# Exploring substitutions in a minibinder against an SMI1/KNR4 family protein

The target was an SMI1/KNR4 family protein from Gammaproteobacteria.

Target sequence: MNTDYLLNIITAPVADDYFPEQFIEECNNFKNINYFKYSIPESESLLRFKHVIPEQWHRWFETYIQLNKDGQFPSLWPFTQEAIAFDFRQQLDDFNSDTELFALGSDPSGDWFVMTQNSGSMVYLCDQYAHNLYDGWKDPNHLLAWACRSALADENNLTKEAVLNYWTTRNEKADQATIERIADNLN

Starting binder sequence: KRLRFSWRNLRMIERREIDGAIIVVFQSGNVVFVNIFSPRFFKVLPFEKEDYDRERAFALVREIIRRRQ

All structures and outcomes described here came from computation, not from laboratory measurement.

## F5Y

The first candidate added a hydroxyl group to F5, a binder loop residue that rested against the target's D107, P108 and S109. It ranked worse than the starting design, which was kept. The variant could not be placed reliably, so its contacts were unknown. One possibility is that the hydroxyl needed room or a hydrogen-bond partner that this site did not offer.

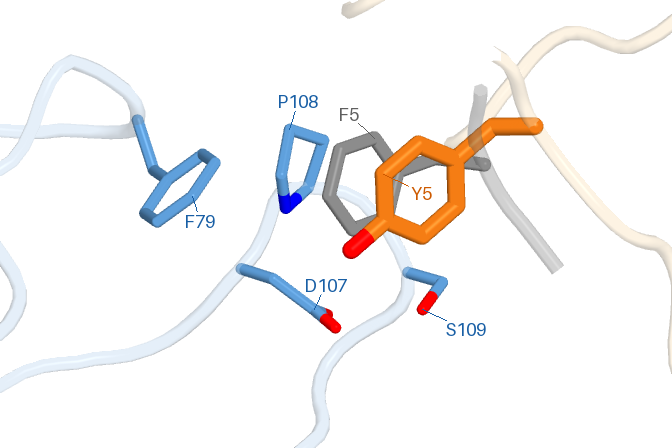
F5Y overlaid on the earlier design's pose, with the old side chain in gray, the new one in orange and target residues F79, D107, P108 and S109 in blue. Here and below, any dashes link polar atoms that lie close in one sampled model; the text counts only contacts that most of the models share.

## F37Y

The same chemical change was made at F37, on the binder's third strand, where the ring touched the target's T80. This candidate also ranked worse and was set aside. No dependable model of the complex emerged. Burying a hydroxyl strips it of water, a cost that may have gone unrepaid here.

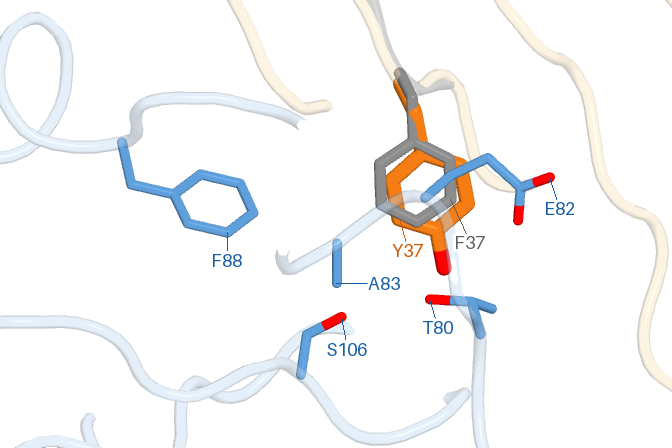
F37Y overlaid on the earlier pose, near target residues T80, E82, A83, F88 and S106.

## R4E + W7M + P39M

Three binder loop residues changed together. R4 had formed salt bridges with the target's D111 and D127 and had both hydrogen-bonded to and leaned on its Y134. The binder's W7 had lain against target residues S150, A151 and N185, while its P39 had no lasting contact.

The candidate ranked far worse and was dropped, its binding geometry unresolved. A glutamate facing aspartates would be expected to repel them, and methionine lacks the broad, flat surface of tryptophan, but the substitutions were not tested separately.

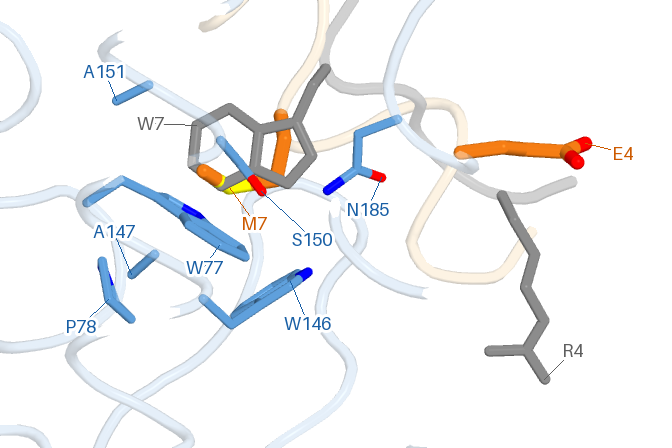
W7M and R4E, with target residues including W77, W146, S150, A151 and N185.

## R15K + N35L + R40A

Of these binder positions, N35 on the third strand had the most definite contact, a hydrogen bond to the backbone of the target's P108. The binder's R15, on the first strand, had no steady partner, and its loop residue R40 only grazed the target's F86.

Ranking far worse, this combination left the starting design in place. It gave no trustworthy pose. Leucine's side chain cannot form the hydrogen bond that asparagine made, which was a plausible cause, although the other substitutions could have contributed.

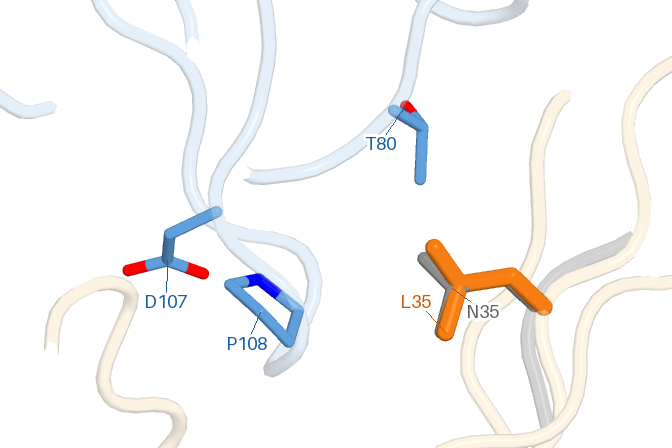
N35L superimposed on the earlier pose, beside target residues T80, D107 and P108.

## F5D + I22V + K43M

This candidate replaced the binder's F5, which covered the target's D107, P108 and S109, with aspartate. It also shortened binder I22, a second-strand residue without stable target contact, and removed the charge of binder K43, which brushed the target's Q128 from the fourth strand.

The result ranked far worse and was discarded. Its placement on the target was uncertain. Trading an aromatic ring for a negative charge near the target's D107 looked the most disruptive change, though it was not isolated.

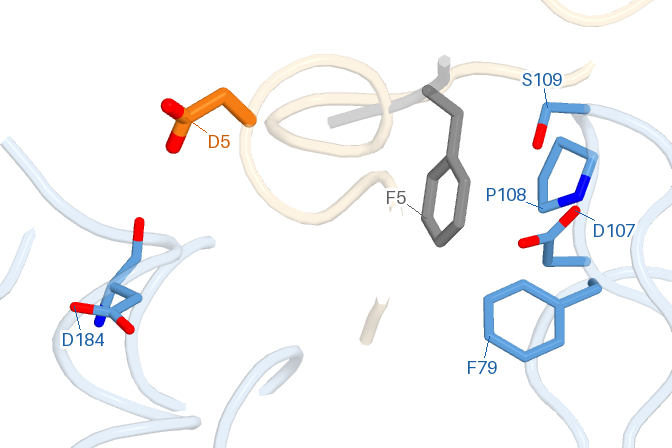
F5D laid onto the earlier pose, with target residues F79, D107, P108, S109 and D184.

## S6K

The binder's S6, in the loop between F5 and W7, had no persistent contact with the target. With lysine there, the candidate ranked better and became the best design so far.

K6 found no steady partner either, so the contacts did not explain the gain. An extra positive charge might have suited this acidic target at longer range, or the substitution might have altered the loop's preferred shape.

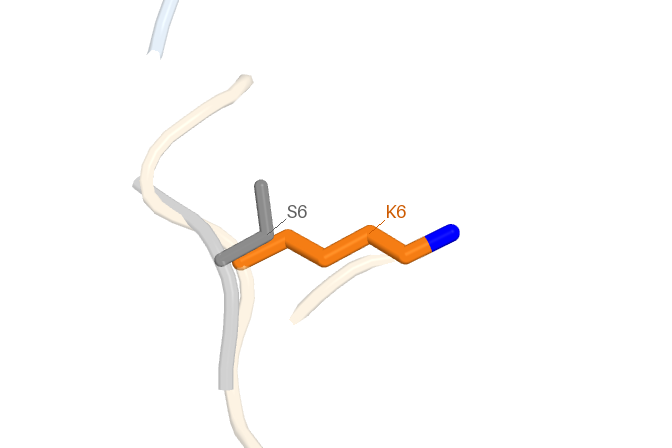
S6K on the binder, with no target residue near enough to be drawn.

## R40G

In the design carrying S6K, the binder's loop residue R40 made no steady target contact. Replacing it with glycine gave a candidate that ranked better, and both S6K and R40G were carried forward.

G40 formed a backbone-to-backbone hydrogen bond with the target's D87, while a hydrogen bond between the backbone of binder N9 and the target's D154 disappeared. Glycine can adopt backbone angles that other residues disfavor, which may have let the loop turn toward D87. Because this substitution removed a positive charge, net charge alone could not account for both improvements.

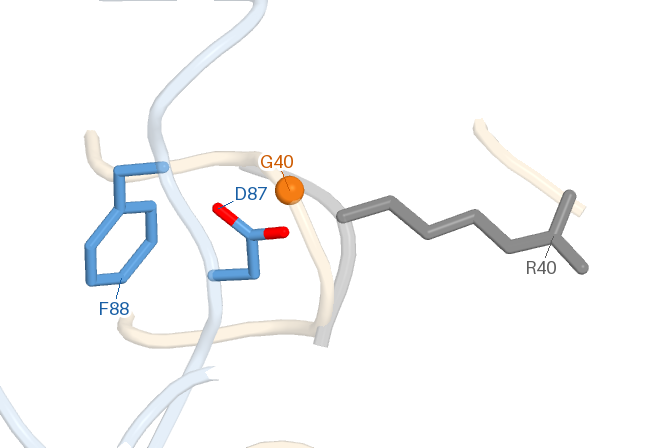
R40G beside target residues D87 and F88.

## V44I

V44, on the binder's fourth strand, sat against the target's S109 and G110. Isoleucine enlarged it by a single methylene group. The candidate ranked far worse than the best design so far, and valine stayed.

No convincing complex was predicted. Since glycine has no side chain, V44 probably lay close to the target's backbone, where even a conservative substitution could have run out of space.

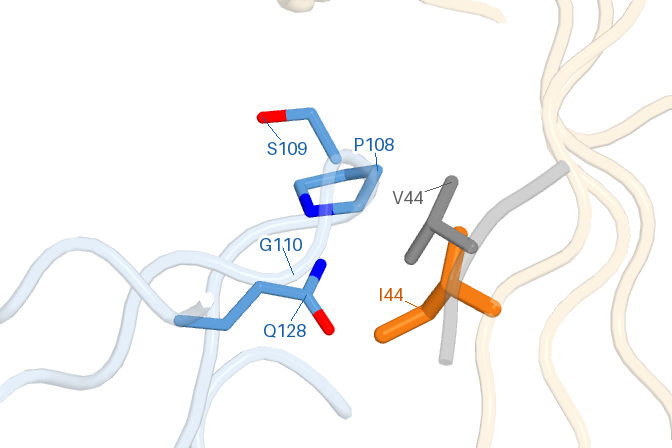
V44I with target residues P108, S109, G110 and Q128.

## L3H + R4H + L10F

These substitutions all fell in the binder's N-terminal loop. L3 had only skimmed the target's S109, whereas R4 had paired with the target's D111 and D127 and hydrogen-bonded to its Y134. Binder L10 had nestled against target residues W77, P78 and P108.

Together they ranked far worse, and none was retained. The new contacts could not be assigned. Histidine is shorter than arginine and mostly neutral, so it would be a poor partner for the aspartates, and phenylalanine may have crowded the leucine's site. Each substitution's share remained unknown.

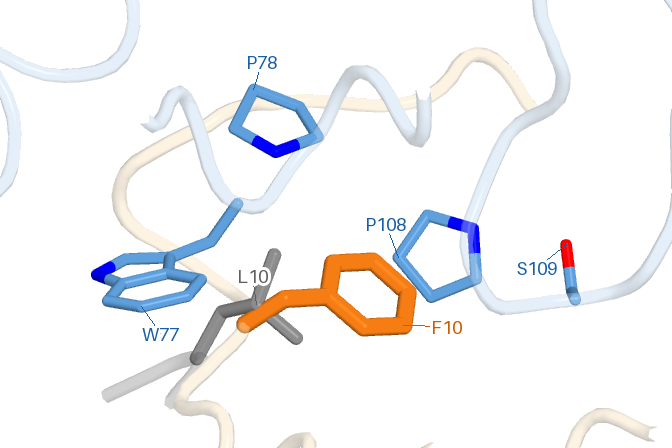
L10F overlaid on the earlier pose, among target residues W77, P78, P108 and S109.

## F33W

On the binder's third strand, F33 lay against the target's P108 and S109. Enlarging it to tryptophan made the candidate rank worse, so phenylalanine was kept.

W33 touched the same target residues, but contacts shifted elsewhere. The binder's W7 gained packing against the target's D154, which also formed hydrogen bonds with the backbones of binder N9 and L10. Meanwhile, binder F5, W7 and L10 all lost contact with the target's P78. The larger ring may have displaced the loop, at a cost that the new hydrogen bonds did not offset.

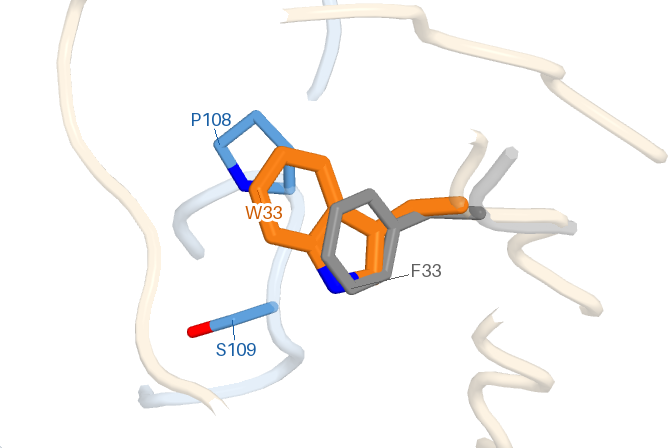
F33W next to target residues P108 and S109.

## R2M + R8M + R15H

Three binder arginines were replaced at once. In the loop, R2 had hydrogen-bonded to the backbone of the target's S109, formed a salt bridge with its D111 and leaned on its Y129, while R8 had only brushed target residues D154, N157 and N187. Binder R15 by now had a salt bridge with the target's E82, plus packing and a hydrogen bond with its Y38.

This candidate ranked far worse and was rejected. It had no well-defined pose. Losing positive partners for the target's acidic residues was a likely reason, but no single substitution could be blamed.

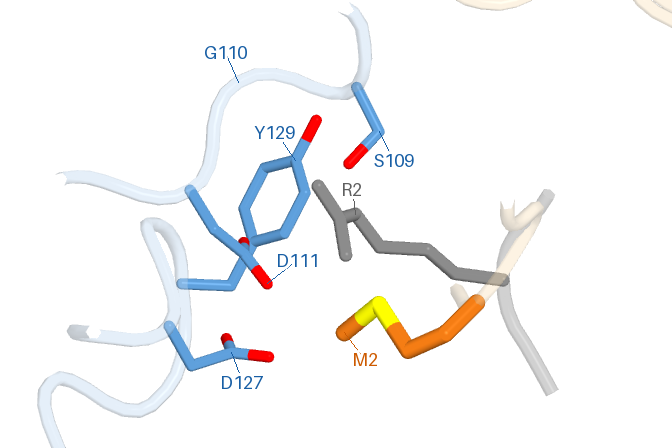
R2M with target residues S109, G110, D111, D127 and Y129.

## N35I

Here the binder's N35 changed alone. It had both touched the target's P108 and hydrogen-bonded to that residue's backbone. With isoleucine, the design ranked far worse, and asparagine remained.

The prediction did not settle on a binding arrangement. Like the leucine tried earlier, isoleucine has no side-chain donor for a backbone carbonyl. Both results suggested that this position needed its polar amide, although a poor fit of the branched side chains was also possible.

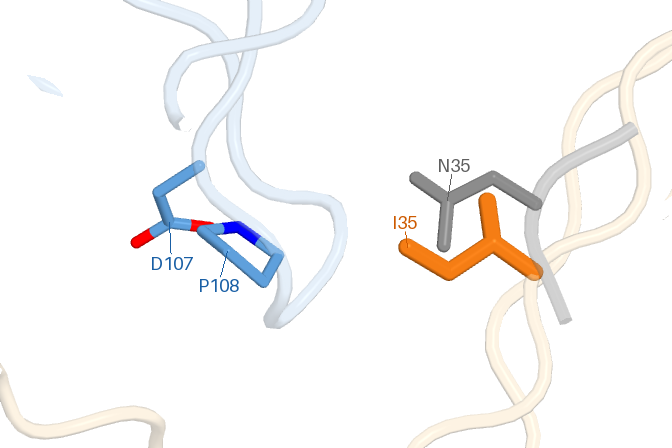
N35I beside target residues D107 and P108.

## R2Y

Tyrosine replaced the binder's R2, which had engaged the target's S109 backbone, D111 and Y129. The candidate ranked worse and was not carried forward.

Y2 made no lasting target contact. In addition, binder R4 lost its salt bridge to target D127, binder F5 lost contact with target P78, and binder F37 lost contact with target A83. A neutral ring apparently could not stand in for arginine's charge and reach, an interpretation that also fitted the candidate containing R2M.

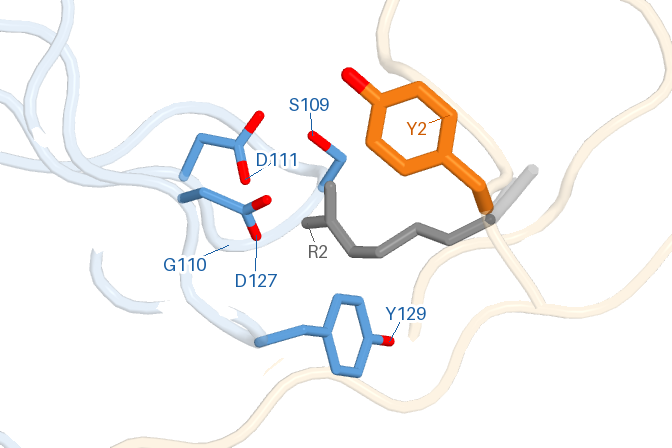
R2Y with target residues S109, G110, D111, D127 and Y129.

## F5D + F33S + F41G

This candidate exchanged three binder phenylalanines for smaller residues. F5 had rested on the target's P78, D107, P108 and S109, with a backbone hydrogen bond to S109. Binder F33 had also covered P108 and S109, and binder F41, on the fourth strand, had lightly touched the target's F88 and Q91.

It ranked far worse, leaving the best design so far unchanged. No reliable geometry was available, but removing so much nonpolar surface around the target's P108 was a reasonable explanation. Glycine may also have destabilized the strand.

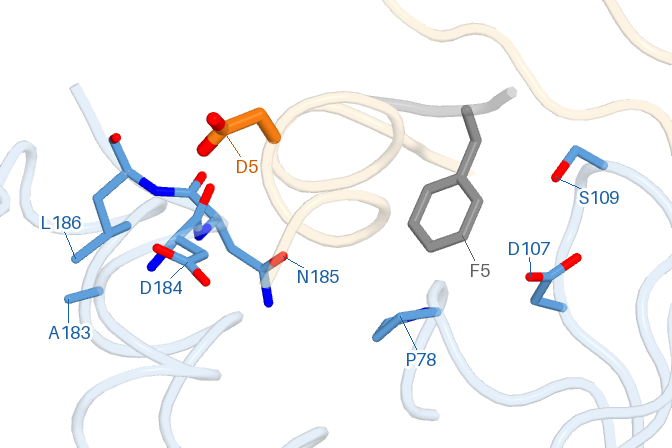
F5D superimposed on the earlier pose, with target residues including P78, D107, S109 and D184.

## I13V + P46G + F47Y

The binder's I13 lay on the first strand and its P46 and F47 on the fourth, all without steady target contact. With the three substituted together, the candidate ranked better and became the best design so far.

None of the new residues engaged the target consistently. Elsewhere, binder W7 gained packing on the target's D154, the backbone of binder N9 regained its hydrogen bond to D154, and binder R8 hydrogen-bonded to the backbone of target N185. Packing was lost between binder F5 and target S109, binder W7 and target A147, and binder I22 and target E82. The benefit was probably indirect, perhaps through an adjustment of the fold, and could not be traced to one substitution.

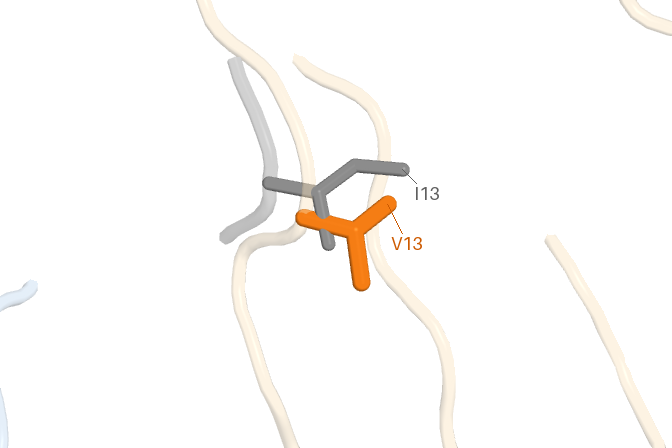
I13V on the binder, with no target residue close enough to be shown.

## The resulting design: S6K + I13V + R40G + P46G + F47Y

The best design overall carried these five substitutions. It ranked far better than the starting design, and its interface was predicted with confidence.

Final binder sequence: KRLRFKWRNLRMVERREIDGAIIVVFQSGNVVFVNIFSPGFFKVLGYEKEDYDRERAFALVREIIRRRQ

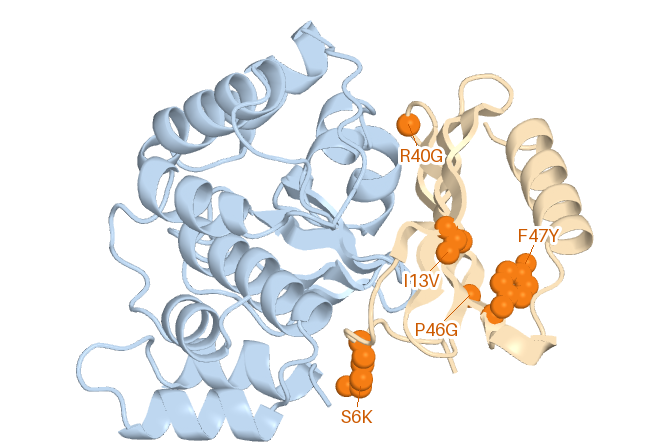
The whole final complex, with the target in pale blue, the binder in pale orange and the side chains that differ from the start as orange spheres.

## What this target wants from a binder

The predictions favored closely fitted nonpolar side chains around the target's loop from D107 to G110, supplied by binder F5, L10, F26, F33 and V44. Binder N35 added an amide that hydrogen-bonded to the target's P108 backbone. Nearby, arginines at binder positions 2 and 4 were favored as partners for the target's D111 and D127.

Further aromatic residues extended the modelled interface. Binder W7 lay against a target patch including W146, S150 and A151, binder F37 against target E82 and F86, and binder F42 against target F88, S106, G110 and W112. Binder R15 contributed a salt bridge to target E82. The binder's F26 and F42 were never varied, so their importance was inferred from contacts alone.

The predictions argued against extra bulk at binder positions 33 and 44, tyrosine at 5 or 37, a branched nonpolar residue at 35, and loss of the arginine at 2 or, on evidence from combinations only, at 4. They favored keeping those contacts intact while changing positions that had no steady target contact: lysine at 6, glycine at 40, and valine, glycine and tyrosine together at 13, 46 and 47.